Shaping a nanobody against a DNA alkylation repair enzyme

The target is a DNA alkylation repair enzyme, or possibly one domain of it. Its sequence is: MANQIISDIRQALIDSADEKTKAGSDRYHKPGEAPKVHGVRMGEVSKIGKYGLQQIKHLPKQKIFDLCEELWKSGYLEEAVIACTWAESLHKQFEPADFKIFEHWVYDYLTNWADTDTLCNHTIGEFVMMYPEYISELKKWAKSEKRLVRRAAAVTLIIPARKGMFLKDVFEIADILLLDKDDLVQKGYGWVLKAASMSESTAASKKADPEIRKKHLNAVFNYVMSKKSVMPRTAFRYAIEKMPADLRAEAMKK

The site is mostly helical, spanning target residues M1 to E19 and a second stretch from K47 to Q55. It mixes nonpolar and aromatic side chains (I5, I9, A12, I48, Y51) with polar and acidic ones (D8, Q11, D15).

The binder is a 122-residue nanobody that starts as: AVQLQASGGGFVQPGGSLRLSCAASGFTFPIKSMGWFRQAPGKEREFVSYIHWVLGFPYYEDSVKGRFTISRDNSKNTVYLQMNSLRAEDTATYYCAASTKFFGRTFKPAYWGQGTQVTVSS

A model of the two together, with the target as the first chain:
Amino acid sequence: MANQIISDIRQALIDSADEKTKAGSDRYHKPGEAPKVHGVRMGEVSKIGKYGLQQIKHLPKQKIFDLCEELWKSGYLEEAVIACTWAESLHKQFEPADFKIFEHWVYDYLTNWADTDTLCNHTIGEFVMMYPEYISELKKWAKSEKRLVRRAAAVTLIIPARKGMFLKDVFEIADILLLDKDDLVQKGYGWVLKAASMSESTAASKKADPEIRKKHLNAVFNYVMSKKSVMPRTAFRYAIEKMPADLRAEAMKK
Amino acid sequence: AVQLQASGGGFVQPGGSLRLSCAASGFTFPIKSMGWFRQAPGKEREFVSYIHWVLGFPYYEDSVKGRFTISRDNSKNTVYLQMNSLRAEDTATYYCAASTKFFGRTFKPAYWGQGTQVTVSS
Repeated sequence: MANQIISDIRQALIDSADEKTKAGSDRYHKPGEAPKVHGVRMGEVSKIGKYGLQQIKHLPKQKIFDLCEELWKSGYLEEAVIACTWAESLHKQFEPADFKIFEHWVYDYLTNWADTDTLCNHTIGEFVMMYPEYISELKKWAKSEKRLVRRAAAVTLIIPARKGMFLKDVFEIADILLLDKDDLVQKGYGWVLKAASMSESTAASKKADPEIRKKHLNAVFNYVMSKKSVMPRTAFRYAIEKMPADLRAEAMKK
Repeated sequence: AVQLQASGGGFVQPGGSLRLSCAASGFTFPIKSMGWFRQAPGKEREFVSYIHWVLGFPYYEDSVKGRFTISRDNSKNTVYLQMNSLRAEDTATYYCAASTKFFGRTFKPAYWGQGTQVTVSS
């Protein structure tokens, strides 16, 4: 059953692939950085993943994680997306020990920004909201020699930051990554700063509040302005992208 | 002996519906996919639909999307084709087919049923 489901998923991906989608996948990545793909539109990948999940959702969590690992091993982006969908479906069953599995995937299987963001934004982002003590491990990821692990450290906090959580940790991770020369890392920590600047809520108060938005916006604005002389332009532009026009204009001044 | 017993064909007016069934028996290897082809008089046999057996994930020829629905019942080794909004051009002998192997990007069944006639005429 378990081995058969992986074979069936792969066949469904092959049968749903088309050459235009496969050829077009390169345009979102720098030359030589494009993911290995079957060539399936993401809407169809999502459907295939959901159909597969219906066949395995009765299995114990660890068995489902084992199936996710088999998908990761192929190196195909669509299989990574399905693995993330299955892992995220188990969020109510996440335990602290599960971090080891997610960390293994981050260190050993990431090959592009798309698989990185898919894994980190939702699956690991949900995990760290449940178990904030593991944010200290993200700070270790931010010091990795592997560029995608450094990006993962930042983008894991995007959804929490949008919810007004972990702002201090967002700044600490941005401090660690501040002078990073890698384009994907710069975009990653710039993106989490942008997400934090847009937050209208907190963990304690989930309702949108203009005063909370103003507080978070000002905190991020002050942070980026304090780092302006050394922050790479890519990260800086990402961080201010959604700020009000008057603040963006002030930030862009020489 | 492998058998694919198709049934449910008949005569129907345009806009009508039919449901085809195909029961599989005698397989010594697991079924990987089942589906339907059709052949109108004087034309080549053409693909209609198939379903991945374990997943239940369906595929359709473009001309039948939104009108035909394929499904399966694992416990009965049976595949179904619900055909709605039938048109005169759907008139054909419908053949159930099955495969025990995957063949890349195409459904290439090795096992075939006898067929069931569907006639759509006013």

Residues are numbered sequentially along each chain, not by an antibody scheme. All structures and binding effects here are computed predictions, with no experimental measurement behind them. Each variant is made from the best design so far.

1. Q: Binder V54 rests against target D8, Y59 lies against D15 and hydrogen-bonds to the A12 backbone, and the G104 backbone bonds to Q11. What does V54->L + Y59->N + G104->L do? A: The variant is predicted to bind far more weakly and is dropped. It has no reliable pose. Asparagine may be too short to replace tyrosine, or leucine may crowd position 104, but the effects cannot be separated.

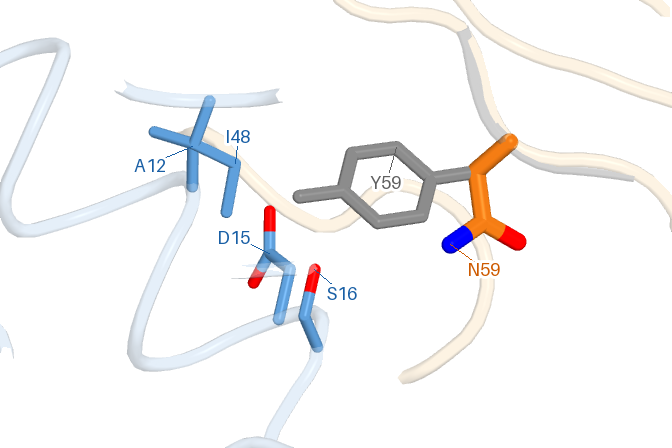
Y59->N is overlaid on the earlier pose near target A12, D15 and S16, with the old side chain gray, the new one orange and target residues blue. Each close-up shows one of several predicted models, with close polar atoms joined by dashes; a bond that most other predictions lack is treated as absent in the text.

2. Q: Binder F57 packs against target K47, I48 and Y51, Y59 meets A12 and D15, and F103 has no lasting contact. How does F57->Q + Y59->H + F103->L fare? A: It is predicted to bind much more weakly, so the starting design stays. Its placement is uncertain, though replacing two large contacting rings in CDR2 plausibly costs packing.

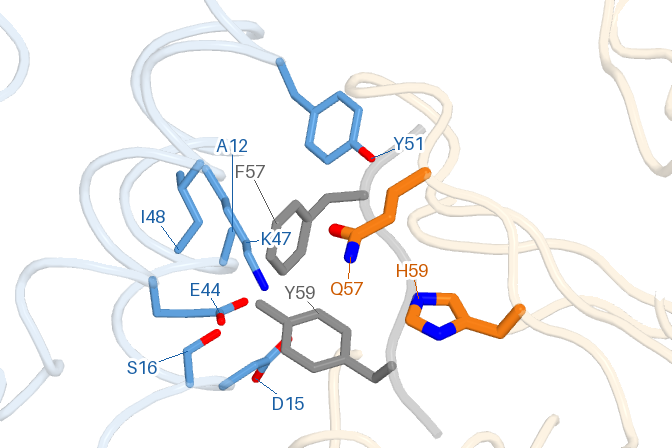
F57->Q + Y59->H is shown with target A12, D15, K47, I48 and Y51.

3. Q: Binder G56, in CDR2, only grazes target Y51. What follows from G56->I? A: With this change alone, the nanobody is predicted to bind far more weakly, and glycine stays. No dependable pose emerges. The loop may need a backbone shape that glycine allows, or may lack room for a branched side chain.

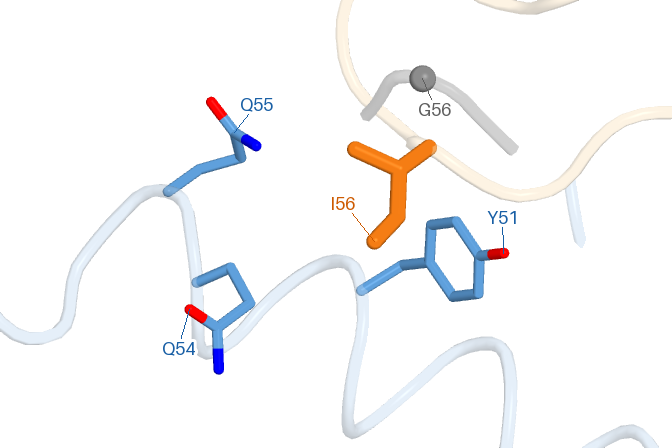
G56->I is overlaid on the earlier pose near target Y51, Q54 and Q55.

4. Q: Binder K32, in CDR1, brushes target Q4, while F57 covers K47, I48 and Y51. What about K32->H + F57->P? A: This variant is predicted to bind far more weakly and is set aside. Its contacts are unclear. Proline could distort CDR2 while removing packing surface, although the histidine may also contribute.

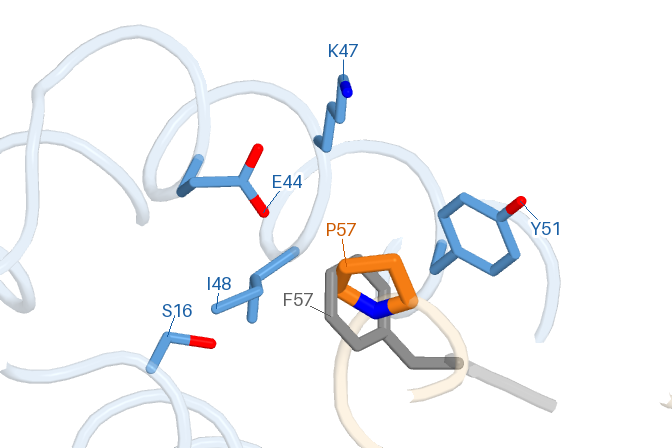
F57->P is overlaid on the earlier pose near target K47, I48 and Y51.

5. Q: Binder H52 lightly touches target D8 and Q11, V54 sits against D8, and T106 has no steady partner. What does H52->Y + V54->L + T106->R bring? A: The result is predicted to bind more tightly, and all three changes carry forward. Y52 packs against target D8, Q11 and A12 and hydrogen-bonds to D15 and the Q11 backbone. L54 reaches target M1 and Q4 and bonds to D8 through its backbone, while R106 just brushes D15. Binder L55 gains contacts with target I5 and D8, and binder R72 bonds to Q55. Larger CDR2 side chains probably fill the interface better, but no single change can take the credit.

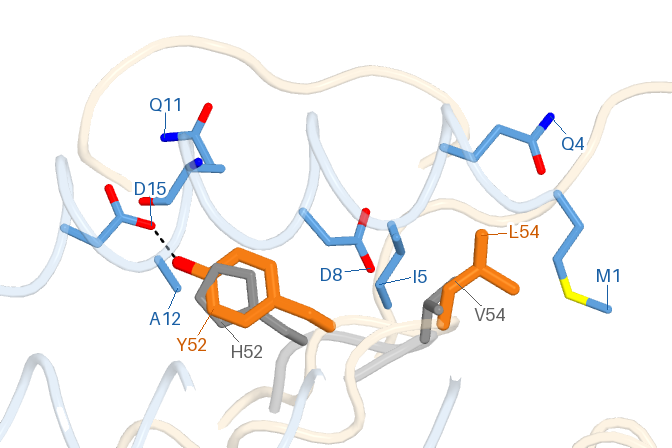
H52->Y + V54->L is shown with target M1, Q4, D8, Q11, A12 and D15.

6. Q: Binder K101, in CDR3, makes no stable target contact. Does K101->R matter? A: The variant is predicted to bind about as tightly and is not adopted. Arginine finds no partner either, which likely explains the indifference.

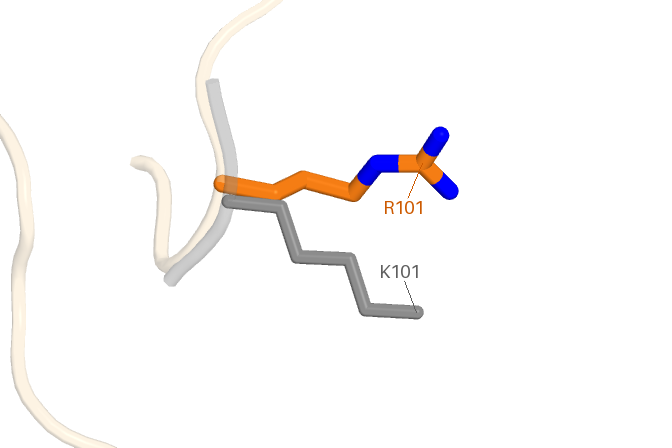
K101->R is shown with no target residue close enough to draw.

7. Q: Binder L54 contacts target M1, Q4 and D8, Y59 now only grazes D15, and R105 skims Q11, I14, D15 and A17. What happens with L54->I + Y59->L + R105->Y? A: Predicted to bind far more weakly, it is discarded. The nanobody shifts, placing I54 against target D8 and Q11 and Y105 against target R41, with a hydrogen bond, while L59 has no steady contact. Binder K32 gains a salt bridge to D15, but Y50 and Y52 lose hydrogen bonds to D15 and Q11, respectively. The contacts alone do not reveal which change is responsible.

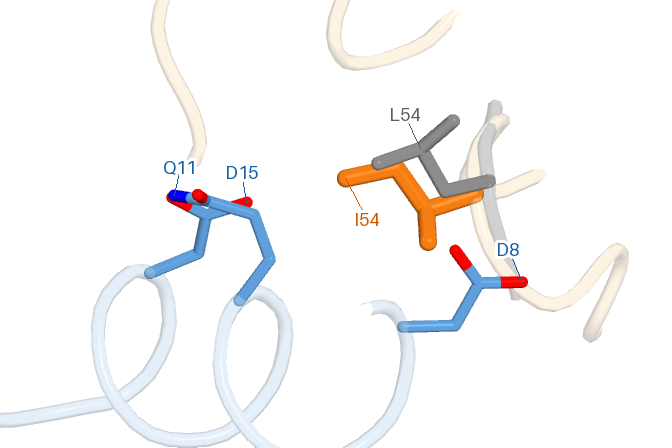
L54->I is shown near target D8, Q11 and D15, with the old binder overlaid on the new pose.

8. Q: What does R105->Y do alone, replacing the binder arginine that skims target Q11, I14, D15 and A17? A: Predicted binding is about unchanged, so R105 stays. The pose shifts here too: Y105 lies against target R41, binder K32 pairs with D15, and the same hydrogen bonds disappear. Gains and losses seem to balance, which points to the changes at 54 or 59 as the trouble in variant 7.

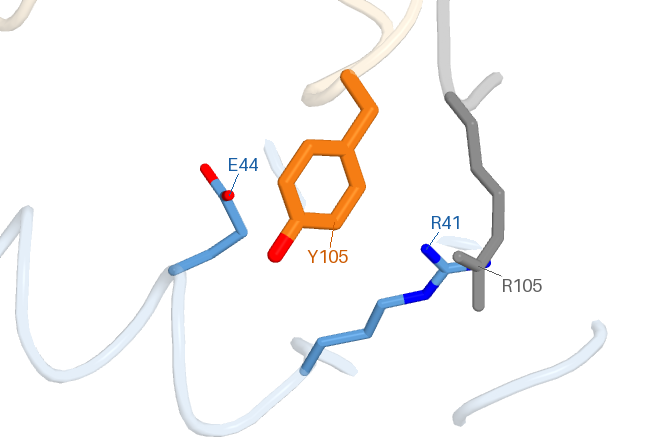
R105->Y is shown near target R41 and E44, with the old binder overlaid on the new pose.

9. Q: Binder K32 lightly touches target Q4, S7 and D8, L54 meets M1, Q4 and D8, and F57 covers K47, I48 and Y51. How does K32->Y + L54->N + F57->R compare? A: It is predicted to bind far more weakly than the best design so far, which stands. No trustworthy pose is found. Two nonpolar contacts turn polar, and arginine near target K47 may add charge repulsion.

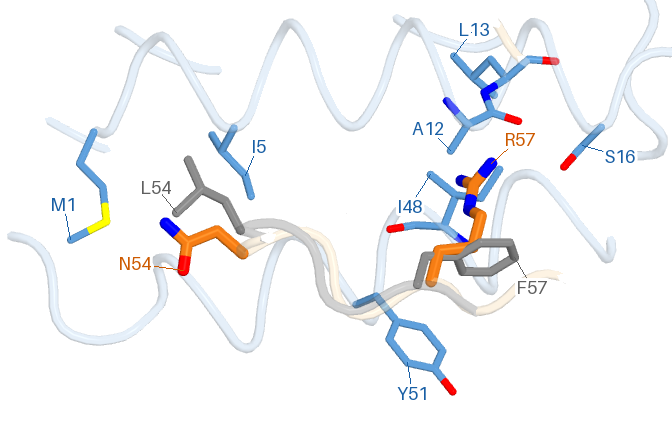
L54->N + F57->R is overlaid on the earlier pose near target M1, I5, I48 and Y51.

10. Q: Binder L55 nestles among target I5, D8, I9 and Y51, and its backbone bonds to D8. What is the effect of L55->H? A: The nanobody is predicted to bind much more weakly, so leucine remains. The new contacts are uncertain, but a polar ring probably suits this largely hydrophobic spot between helices poorly.

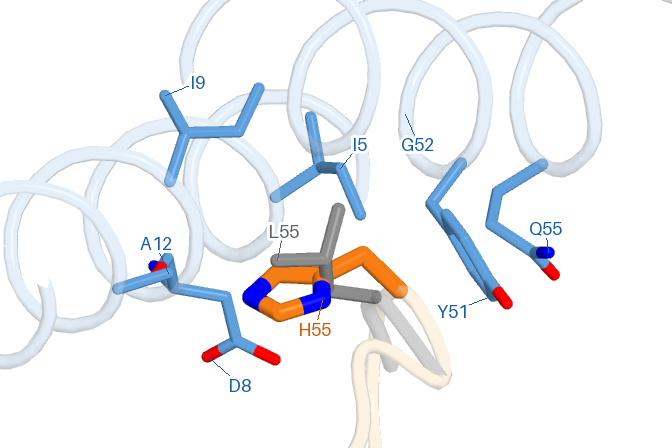
L55->H is overlaid on the earlier pose near target I5, D8, I9 and Y51.

11. Q: Binder W53 grazes target D8, L55 sits among I5, D8, I9 and Y51, and F102 lies along S7, D8 and Q11. What comes of W53->H + L55->Y + F102->Q? A: The combination is predicted to bind far more weakly and is left behind. Without a settled pose, the cause is a guess: tyrosine may be too bulky at 55, and glutamine gives up the broad packing face at 102.

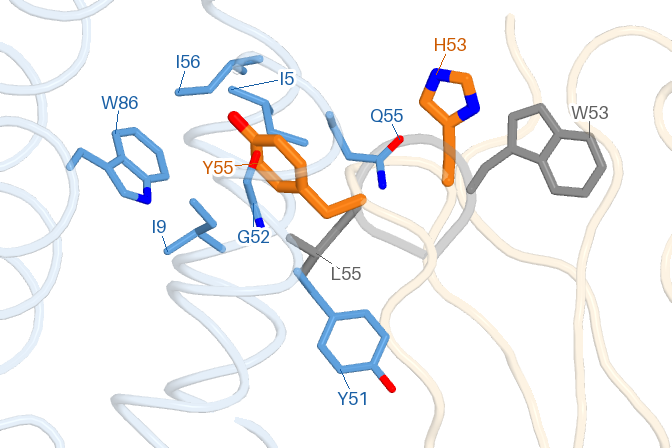
W53->H + L55->Y is overlaid on the earlier pose near target I5, I9, Y51 and Q55.

12. Q: Binder G56 brushes target Y51, and R105 skims Q11, I14, D15 and A17. Where does G56->I + R105->V lead? A: It gives a variant predicted to bind far more weakly, and neither change is kept. The pose is unresolved. G56->I did similar harm alone, so little can be learned about the valine.

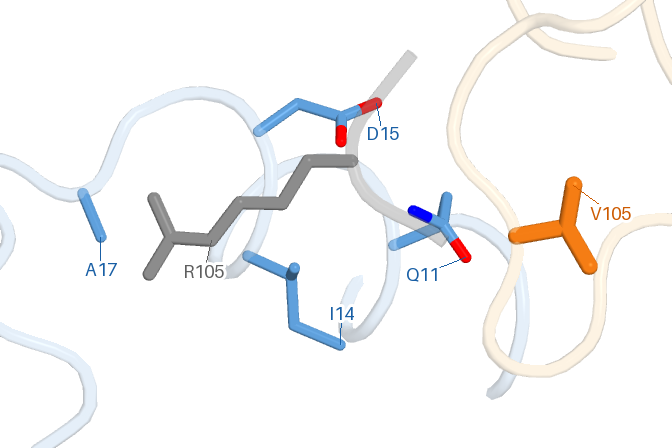
R105->V is overlaid on the earlier pose near target Q11, I14, D15 and A17.

13. Q: Binder F57 and P58 both press on target Y51, and F57 also meets K47 and I48. What about F57->V + P58->Y? A: This variant is predicted to bind much more weakly and is dropped. It cannot be placed reliably. Valine may fall short of the helix, or losing proline may loosen the loop.

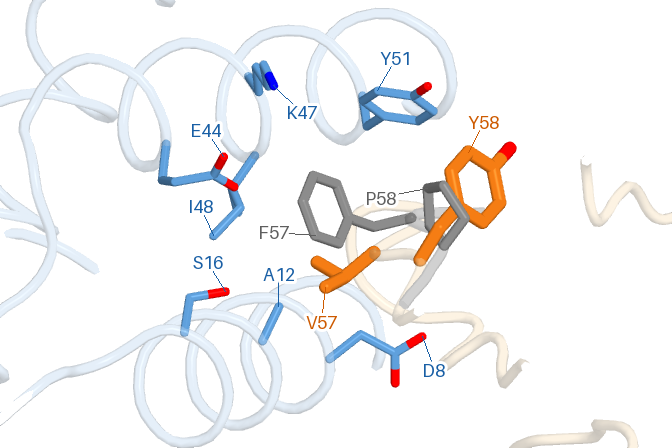
F57->V + P58->Y is overlaid on the earlier pose near target K47, I48 and Y51.

14. Q: With binder F57 against target K47, I48 and Y51, what does F57->L do? A: The leucine version is predicted to bind more tightly and becomes the best design so far. L57 touches the same residues. Binder L54 adds packing on target I5 and D8 and the L55 backbone bonds to Q55, though binder Y50, Y52 and L54 each lose a hydrogen bond. The patch apparently needs nonpolar bulk but no ring, and leucine may let the loop settle more snugly.

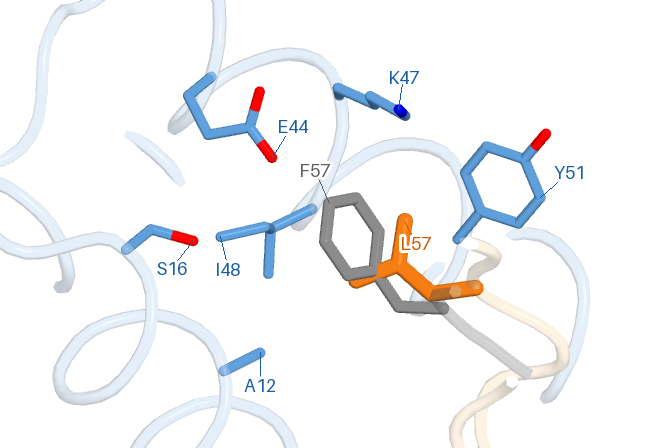
F57->L is shown with target K47, I48 and Y51.

15. Q: Binder K101 still lacks a steady partner. How does K101->R behave alongside L57? A: The variant is predicted to bind with about the same strength, and lysine stays. Arginine again makes no lasting contact, consistent with a position outside the interface.

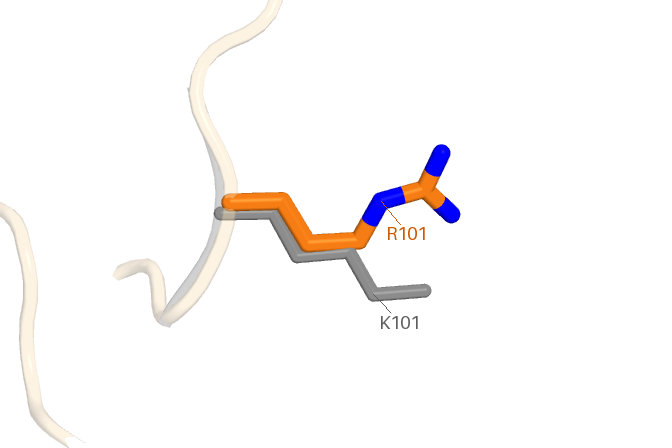
K101->R is shown without target residues, as none lies near enough.

16. Q: Binder Y52 rests on target A12 and hydrogen-bonds to D15, while S99 has no stable contact. What results from Y52->F + S99->R? A: This design is predicted to bind more tightly, and both changes carry forward. F52 packs against target D8, Q11 and A12, and R99 forms a salt bridge with D15. Binder Y50 regains its bond to D15, Y59 leaves target E44 for A12 and D15, and L55 loses its bond to Q55. Removing the hydroxyl may free the acidic D15 for other partners, though the two changes are not separated here.

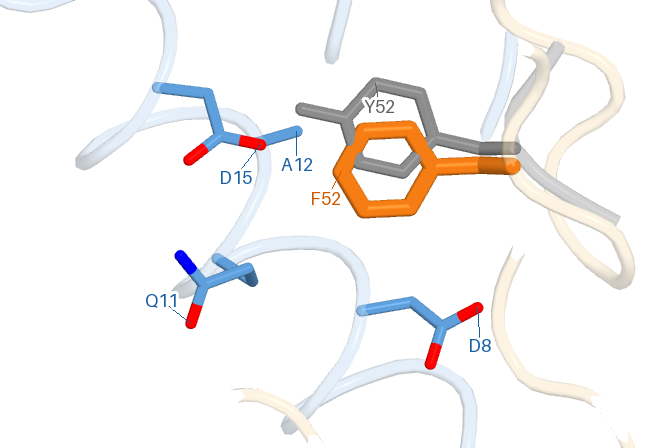
Y52->F is shown with target D8, Q11, A12 and D15.

17. Q: Binder F52 lies against target D8, Q11 and A12, and K101 has no steady contact. What does F52->Y + K101->R do? A: It is predicted to bind far more weakly and is not kept. Y52 touches target A12 and bonds to D15, binder Y50 and Y59 lose their hold on D15, and Y59 returns to target E44. R101 remains unpartnered and was neutral twice before, so the hydroxyl is the likely cause. Tyrosine was part of an earlier gain, but with R99 present it seems to compete for D15.

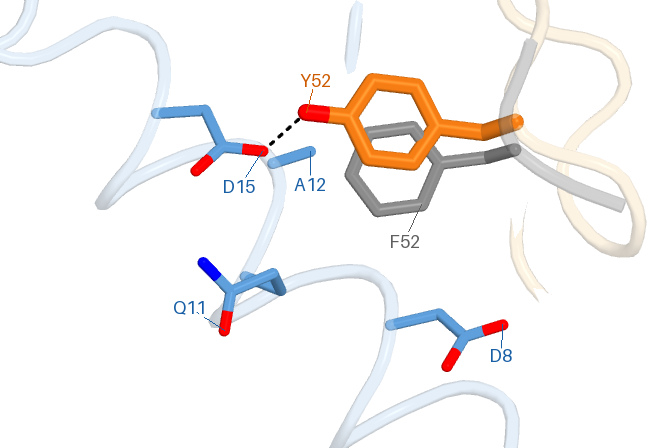
F52->Y is shown with target D8, Q11, A12 and D15.

The best design overall is variant 16, which carries H52->F + V54->L + F57->L + S99->R + T106->R. It is predicted to bind far more tightly than the start, with a confidently modelled interface. Its sequence is: AVQLQASGGGFVQPGGSLRLSCAASGFTFPIKSMGWFRQAPGKEREFVSYIFWLLGLPYYEDSVKGRFTISRDNSKNTVYLQMNSLRAEDTATYYCAARTKFFGRRFKPAYWGQGTQVTVSS

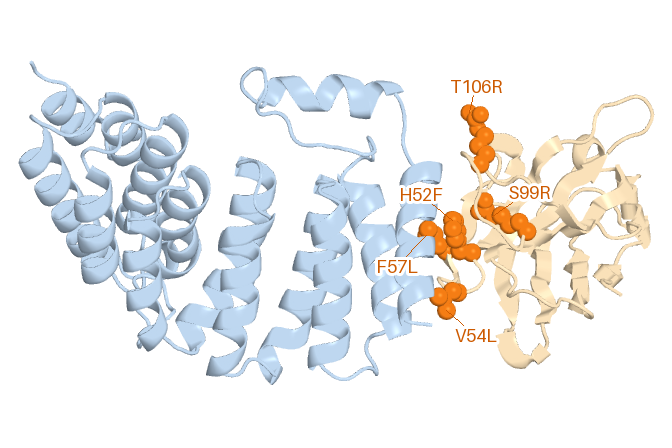
The whole final complex shows the target in pale blue, the binder in pale orange and the side chains that differ from the start as orange spheres.

The predictions favor a nonpolar CDR2 face laid across the target's helices. Binder F52 covers target D8, Q11 and A12, leucines at 54 and 55 gather around I5 and D8, L57 meets K47 and Y51, and P58 also rests on Y51. In CDR3, F102 adds a ring against target S7, D8 and Q11.

Around that face, they favor hydrogen-bond donors and positive charges for the target's acids. Target D15 is held by binder Y50, Y59, R99 and the R106 backbone. Binder K32 pairs with target D8, the G104 backbone bonds to Q11, and R105 pairs with E19, although tyrosine was tolerated at 105 in an earlier design.

The predictions argue most directly against histidine at 55, isoleucine in place of G56 and, once R99 is present, probably tyrosine at 52. Polar residues, proline or valine at 57 and replacements for Y59 also look unfavorable, but they were tried only alongside other changes. At 101, lysine and arginine serve about equally well.